Mutations in a minibinder designed against an alphaproteobacterial head-to-tail adaptor

The starting design is a 63-residue minibinder whose three helices lie against a mostly helical surface of its target, a head-to-tail adaptor from Alphaproteobacteria. All structures and binding outcomes described here come from computation, not from experiment.

Target sequence: MSTTIDQVEGVPASYPTTTPTVSAAVWQRLESYIAYRFTPRAVVWTVEGPGEWHPPLAPAVISKIEIWSDGAWSDITANAPDASPLGGYCLPGCGPYKFTASVGDGMTLPAIVAEAAQRLSAYMAAKPGTPGARSERIEAGSISIQRTRSESWMAAAIQNSGAADLLRNYRRV

Starting binder sequence: QDWIALMIFLLMEALDFGMSDEEAIDFVKDIFYGSGFVDDYEALDRLVRYLMREIRRAERRSQ

Here is the predicted structure of the unmutated complex.
Amino acid sequence: MSTTIDQVEGVPASYPTTTPTVSAAVWQRLESYIAYRFTPRAVVWTVEGPGEWHPPLAPAVISKIEIWSDGAWSDITANAPDASPLGGYCLPGCGPYKFTASVGDGMTLPAIVAEAAQRLSAYMAAKPGTPGARSERIEAGSISIQRTRSESWMAAAIQNSGAADLLRNYRRV
Amino acid sequence: QDWIALMIFLLMEALDFGMSDEEAIDFVKDIFYGSGFVDDYEALDRLVRYLMREIRRAERRSQ
Repeated sequence: MSTTIDQVEGVPASYPTTTPTVSAAVWQRLESYIAYRFTPRAVVWTVEGPGEWHPPLAPAVISKIEIWSDGAWSDITANAPDASPLGGYCLPGCGPYKFTASVGDGMTLPAIVAEAAQRLSAYMAAKPGTPGARSERIEAGSISIQRTRSESWMAAAIQNSGAADLLRNYRRV
Repeated sequence: QDWIALMIFLLMEALDFGMSDEEAIDFVKDIFYGSGFVDDYEALDRLVRYLMREIRRAERRSQ
């Protein structure tokens, strides 16, 4: 069972182009809540194995894999751990391992994300407020909503809300 | 599930801009229903209202 013990995400050169334009601040806040990235940026993960590991952000392209050995990082990209069929790697030892990646390459902006960003940006332009203040307070005092989001918390939300019907319909293409 | 995380984000941003709870709920429902992501409006309503209650519970813990 692997553990991601560090994530260093770079700043992208740009955020998605939309009409009307959505500010970088809105994109940065949106990206703090989801695991998808829509424009390219570098990410480095430090992972402790053994076990299966999948990149926490998507879509990810791994360019370099290193293992900590004898007080230094050794490049094992040419002899990478076995790939998982669902993406990621089957790590044979404890490591730690360091994965150098780009996330957000070749991503088509989903319609739901574009709509959300545009509506939020338009509202911000028409009715000024205190952007982000509530989110910062809640995350500091309510880490459980975002950082301890487990399958059981999400399953409970779906069940307690009655949204199971939404999940059955999610398979429509 | 990334779309639930997106709902939470949108609810919190709407509240930060001064929307009432009902305005924020409607804002998020309109985005998810209007974009065609969800076709069951009643189930969407229940989910968004549940998430708003969880946000308010978390706010109380942070005070």

Helix 1 makes much of the contact. Binder L6, F9 and L10 lie on a largely nonpolar surface that includes target L30, Y33, A116 and L120, while binder E13 and D16 form salt bridges with target R29 and R134, respectively. Helix 2 covers target I112, A116 and R119, and helix 3 runs past target W153, A157 and S161. This design is the initial running best.

Candidate 1 changes F to N at position 17, where the phenyl ring rests against target L120, Y123, M124 and P131. Predicted binding is improved. Binder N17 stays against target Y123 and makes a backbone hydrogen bond with it, and binder D39 gains a hydrogen bond to target N169. The end of helix 1 may suit a small, neutral polar residue better than a bulky ring. The mutation is carried forward.

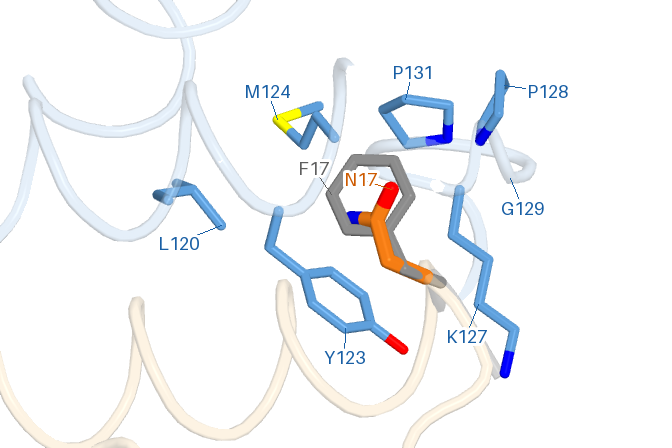
F to N at position 17, with the old side chain in gray, the new one in orange and target residues, including L120, Y123 and M124, in blue. The close-ups each come from a single predicted structure, whose polar contacts are dashed; the text counts only contacts that most of the models share.

Candidate 2 changes L to M at position 10, a helix 1 residue touching target A116 and L120. Predicted affinity falls, and the leucine stays. The complex cannot be modelled reliably, so its contacts are unknown, but branched leucine may fill this nonpolar patch better than flexible methionine.

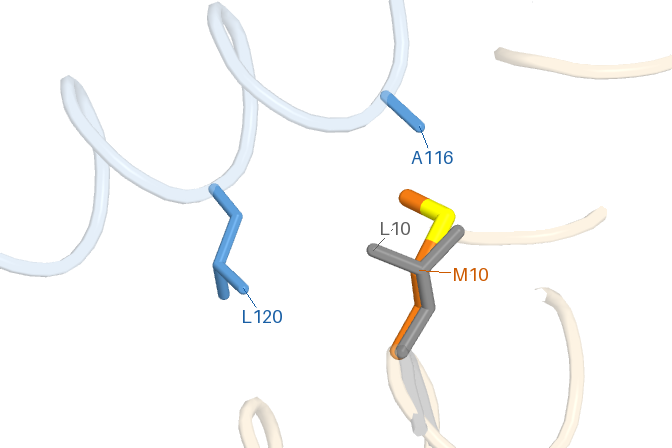
L to M at position 10, beside target A116 and L120.

In candidate 3, the mutation is F to Y at position 9, whose ring sits among target R29, L30, Y33 and L120. The modelled interaction gets much weaker, and the mutation is dropped. No dependable placement emerges. Since tyrosine adds only a hydroxyl, the site probably lacks either room or a hydrogen-bonding partner for that group.

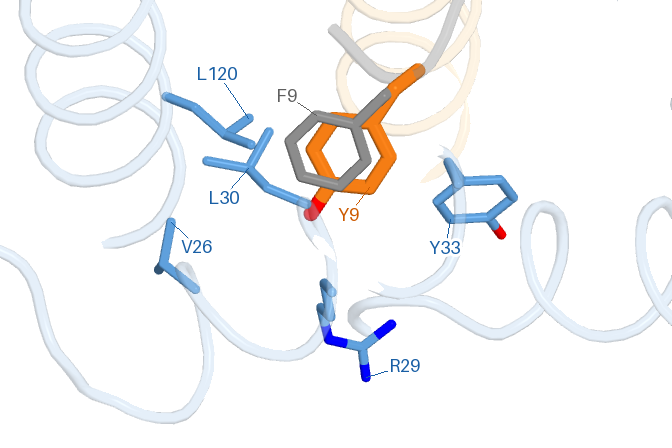
F to Y at position 9, among target V26, R29, L30, Y33 and L120.

Candidate 4 changes S to A at position 62, near the end of helix 3, where serine touches target G141. Predicted binding is essentially unchanged, and the running best stays as it is. The alanine has no persistent partner. Binder D2 also loses its hydrogen bond to target Y36, and binder M12 and S35 lose contact with target I145 and E115, respectively. These contacts appear to contribute little.

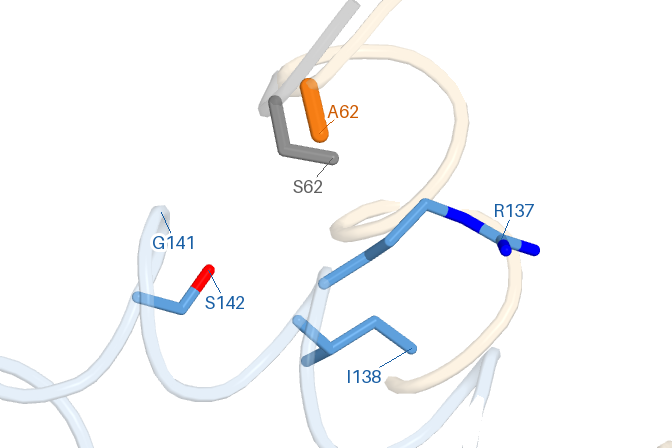
S to A at position 62, near target I138, G141 and S142.

Candidate 5 changes N to D at position 17, where asparagine lies against target Y123 and shares a backbone hydrogen bond with it. The predicted effect is negative, so asparagine is retained. The bound arrangement is uncertain. The two side chains are nearly the same size, which points to the added negative charge, or the lost amide donor, as the likely cost.

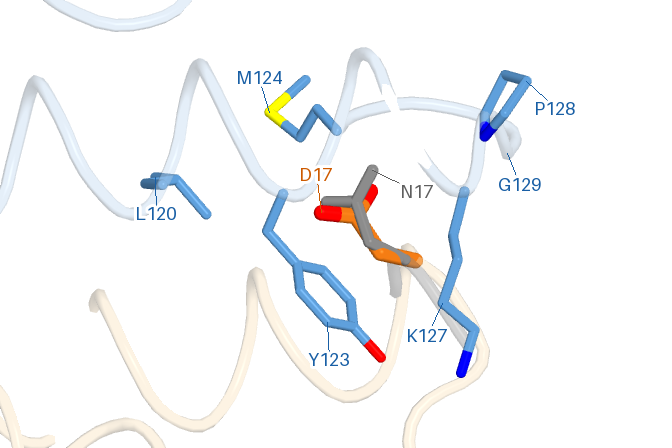
N to D at position 17, near target Y123, M124 and K127.

Candidate 6 changes Y to F at position 50 in helix 3, where tyrosine contacts target A157, N160 and S161 and hydrogen-bonds to that asparagine. Predicted affinity stays about level, and the mutation is not adopted. Phenylalanine keeps only the contact with target A157, and hydrogen bonds from binder D2 to target Y36 and from binder D39 to target N169 disappear. The hydroxyl seems dispensable in this setting.

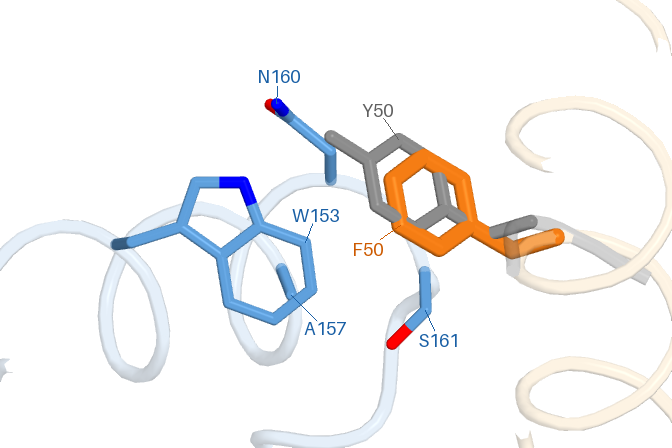
Y to F at position 50, beside target W153, A157, N160 and S161.

Candidate 7 combines F to M at position 9, I to W at position 31 and G to V at position 36. Binder F9 occupies the site around target L30 and Y33, binder I31 meets target A116 and R119, and the loop glycine has no lasting target contact. Predicted binding is sharply reduced, and none is kept. There is no trustworthy pose to inspect. Removing the ring, crowding helix 2 or restricting the loop could each be responsible.

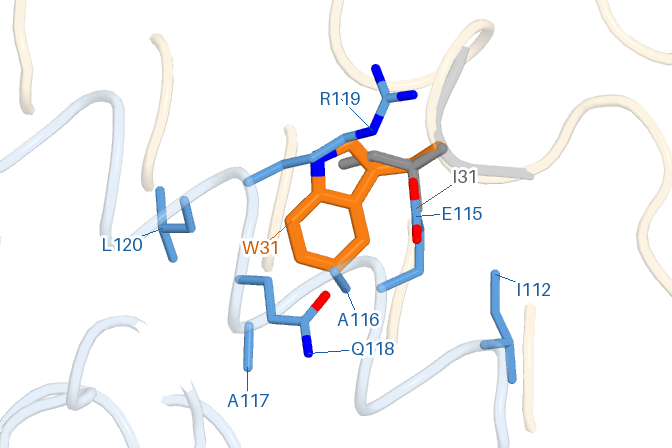
I to W at position 31, with the variant laid onto the earlier design's pose near target I112, A116 and R119.

Candidate 8 carries W to Y at position 3, G to P at position 36 and S to E at position 62. The tryptophan lies against target L166 and Y170, the glycine has no regular partner, and the serine touches target G141. The set is predicted to weaken binding greatly and is discarded. The binder's placement is unresolved. A smaller ring may cover less nonpolar surface and proline may distort the loop, but the effects cannot be separated.

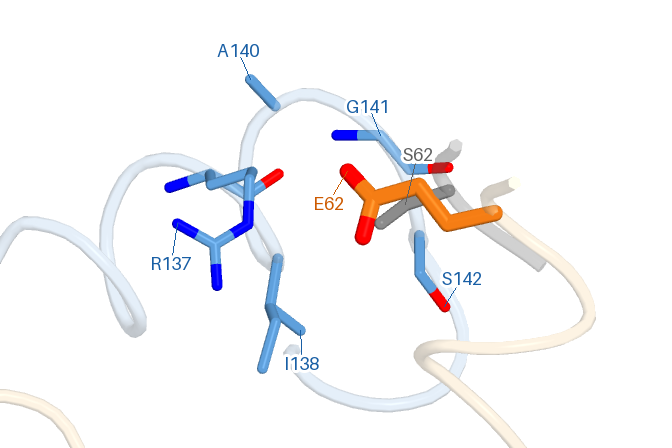
S to E at position 62, near target R137, I138 and G141.

Candidate 9 changes only I to H at position 31, the helix 2 residue facing target A116 and R119. Predicted affinity falls steeply, and isoleucine remains. The new contacts cannot be assigned. A polar imidazole is plausibly a poor match for a surface formed by an alanine and the aliphatic part of an arginine.

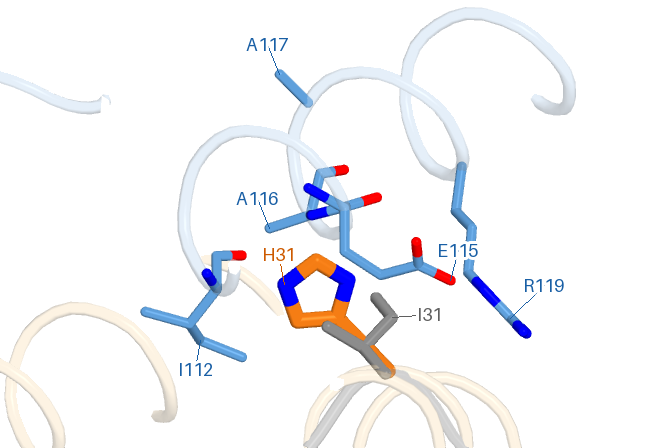
I to H at position 31, with the variant laid onto the earlier design's pose near target E115, A116 and R119.

Candidate 10 changes I to L at position 31, against the same target A116 and R119. Predicted binding is reduced, though less than with histidine, and the running best is unaltered. Again no reliable complex results. Leucine preserves size and hydrophobicity, so the branching of isoleucine probably matters as well.

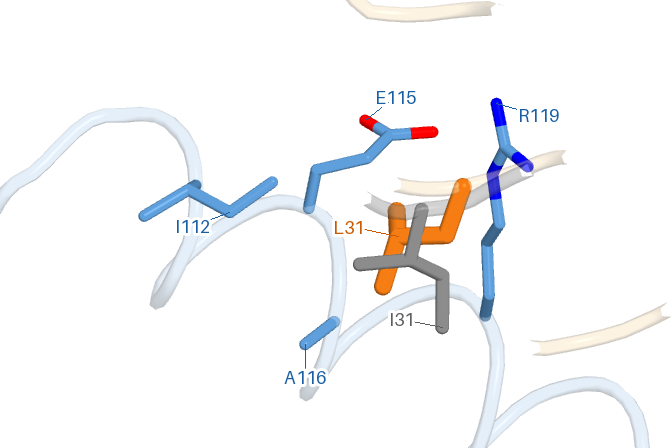
I to L at position 31, beside target I112, E115, A116 and R119.

In candidate 11, the mutation is L to K at position 6, where leucine meets target L30. The predicted effect is strongly negative, and lysine is not kept. Although the model settles on no clear pose, placing a charge within the nonpolar face of helix 1 is a likely penalty.

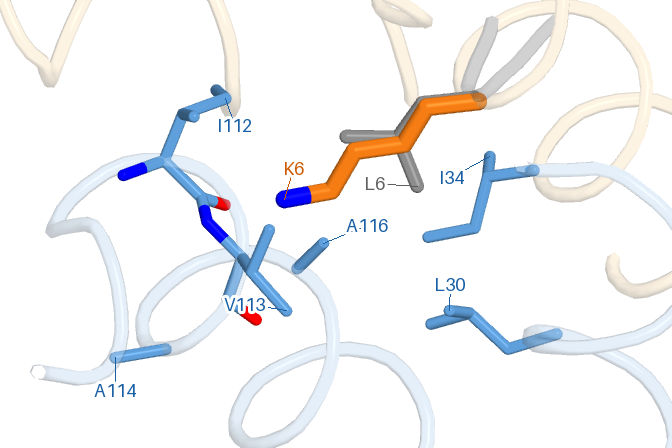
L to K at position 6, with the variant laid onto the earlier design's pose near target L30, I34 and V113.

Candidate 12 pairs L to F at position 15 with F to M at position 37. The leucine touches target R134, and the phenylalanine, in the loop after helix 2, contacts target I112 and Y170. The modelled interaction becomes far weaker, and both are dropped. With the geometry uncertain, either added bulk on helix 1 or loss of the loop's ring could explain this.

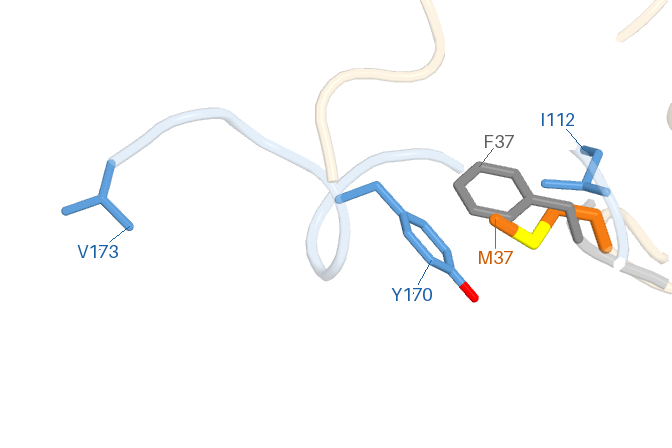
F to M at position 37, near target I112, Y170 and V173.

Candidate 13 combines I to S at position 8, Y to E at position 50 and A to G at position 58. The isoleucine contacts target Y33, T148 and W153, the tyrosine contacts target A157, N160 and S161, and the alanine grazes target I138 and S142. Predicted affinity falls a long way, and the set is rejected. No dependable structure is available. Two sizeable packing groups are lost and glycine may loosen helix 3, but no single cause is established.

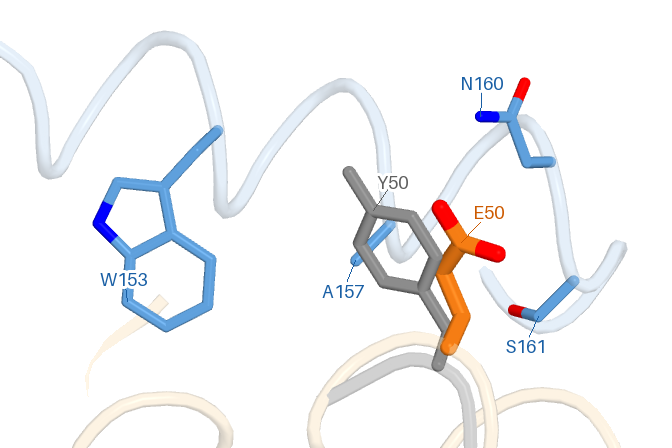
Y to E at position 50, beside target W153, A157, N160 and S161.

Candidate 14 carries E to Q at position 13, A to L at position 58 and E to W at position 59. Binder E13 and E59 form salt bridges with target R29 and R134, respectively, while the alanine only brushes target I138 and S142. Predicted binding is greatly reduced, and none is adopted. The new contacts are undetermined. Removing two acids that face arginines is a plausible cost, as is the extra bulk on helix 3.

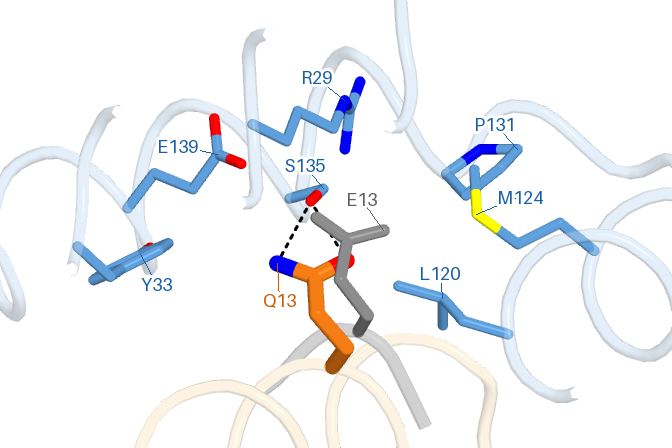
E to Q at position 13, near target R29, Y33 and L120.

Candidate 15 combines D to M at position 2, D to E at position 16 and I to V at position 55. Binder D2 touches target I34 and hydrogen-bonds to the backbone of target A35 and Y36. Binder D16 hydrogen-bonds to the target backbone at T130 and G132 to R134 and forms a salt bridge with that arginine, while binder I55 grazes target I138. Predicted affinity rises, and all three enter the running best. Methionine lies against target Y36, F38, P110 and V113, glutamate keeps only a backbone hydrogen bond to target R134, and valine has no stable partner. Binder L6 moves from target L30 to I34, and binder I8 and M12 lose target T148 and S135, respectively. The new nonpolar packing may outweigh the lost polar bonds, although no mutation is tested alone.

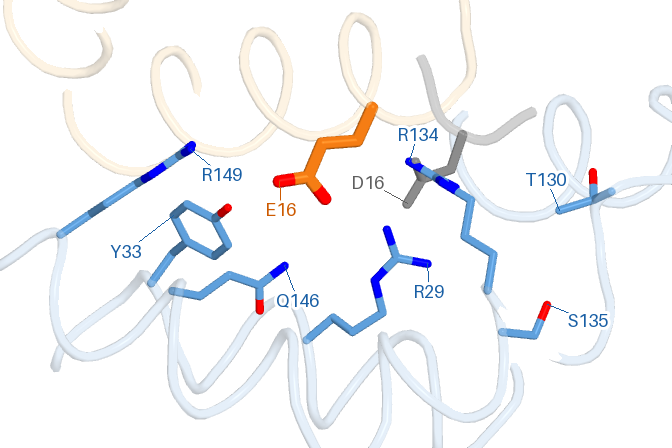
D to E at position 16, near target T130, R134 and S135.

Candidate 16 changes M to D at position 12, where methionine rests on target Y33. The mutation is predicted to strengthen binding greatly and is carried forward. Aspartate keeps that contact and adds a hydrogen bond to the tyrosine. Binder M2 also gains target I34, and binder F27 gains target L120. A short hydrogen-bond acceptor probably suits the tyrosine hydroxyl better than a long nonpolar chain does.

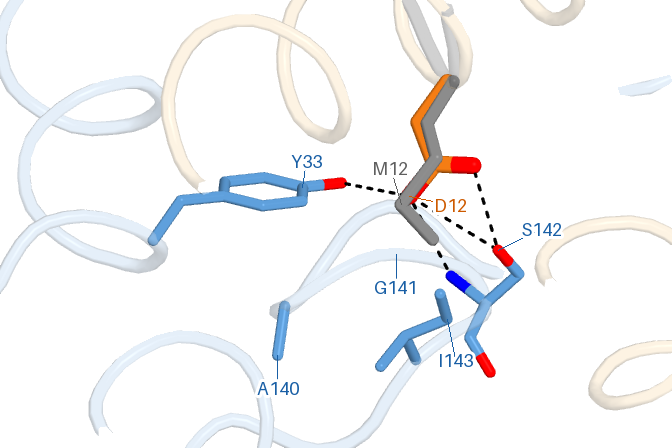
M to D at position 12, with the old binder laid onto the new pose near target Y33 and A140 to I143.

Candidate 17 pairs A to L at position 14 with S to A at position 62. Neither old residue touches the target consistently in the running best. The modelled interaction gets stronger, and both are kept. Leucine reaches target L120 and Y123, while the new alanine remains without a steady partner. Binder L10 gains target L120, binder F27 trades target L120 for Y123, and binder N17 gives up packing against target Y123 and gains a backbone hydrogen bond to target K127. Leucine filling a nonpolar gap is the likelier cause, since the position 62 mutation alone is neutral in an earlier background.

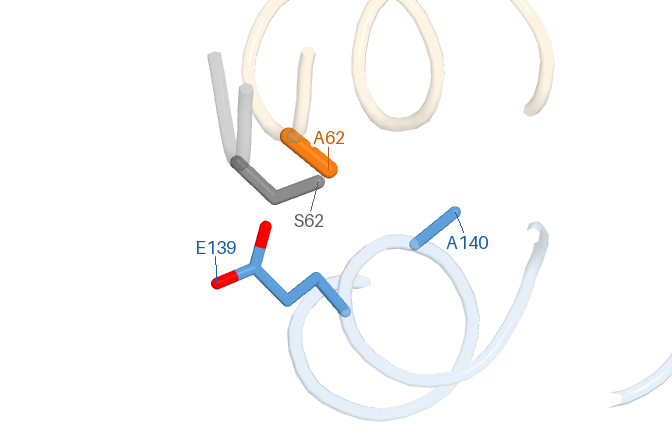
S to A at position 62, near target E139 and A140.

Candidate 18 combines Q to S at position 1, F to Y at position 37 and Y to F at position 50. The glutamine touches target I158 and makes a backbone hydrogen bond to target E151, the phenylalanine meets target I112, and the tyrosine contacts target A157, N160 and S161. Predicted binding is reduced, and the set is dropped. The binder shifts on the target. Serine only brushes target Y170, binder Y37 keeps target I112 and adds a backbone hydrogen bond to target Y170, and binder F50 touches only target S161. Binder I4 gains target L167, but binder A5 and I8 lose target T148, and binder A43 loses target L166. This scattered loss of packing may explain the result, which cannot be pinned on one mutation.

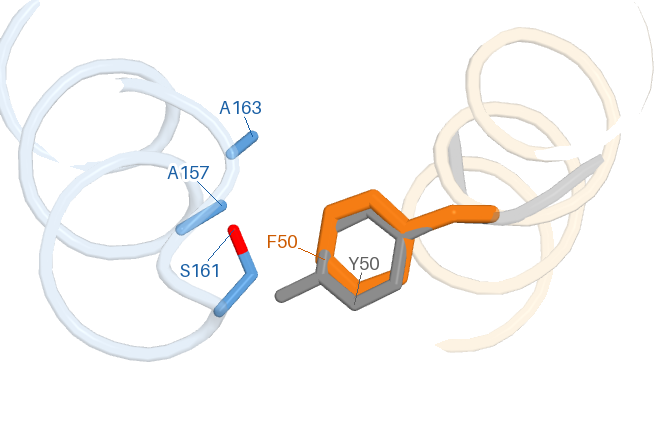
Y to F at position 50, with the old binder laid onto the new pose near target A157, S161 and A163.

The best design overall is candidate 17, with a confidently modelled interface and predicted binding much improved over the start. Its new residues are M2, D12, L14, E16, N17, V55 and A62.

Final binder sequence: QMWIALMIFLLDELLENGMSDEEAIDFVKDIFYGSGFVDDYEALDRLVRYLMREVRRAERRAQ

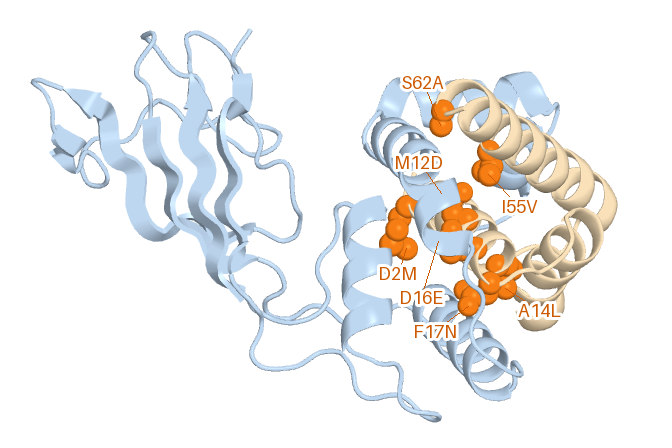
The whole final complex, with the target in pale blue, the binder in pale orange and the side chains that differ from the start as orange spheres.

Against this target, the predictions favor a closely fitted nonpolar face bordered by polar residues. Helix 1 carries much of it, with leucine at binder positions 6, 10 and 14 along target I34, A116, L120 and Y123, and phenylalanine at position 9 beside target L30 and Y33. Isoleucine at position 31 extends this face over target A116 and R119, and methionine at position 2 appears to suit the patch around target F38. At the border, the predictions favor aspartate at position 12, which hydrogen-bonds to target Y33 and S144, and neutral asparagine at position 17. The final model also pairs binder E13 with target R29, binder E16 and E59 with target R137, and binder E54 with target R147, though their separate contributions are untested. Position 50 accepts tyrosine or phenylalanine when changed alone, and position 62 accepts serine or alanine. The predictions disfavor lysine at position 6, a hydroxyl on the ring at position 9, methionine at position 10, aspartate at position 17, and a polar or differently branched side chain at position 31.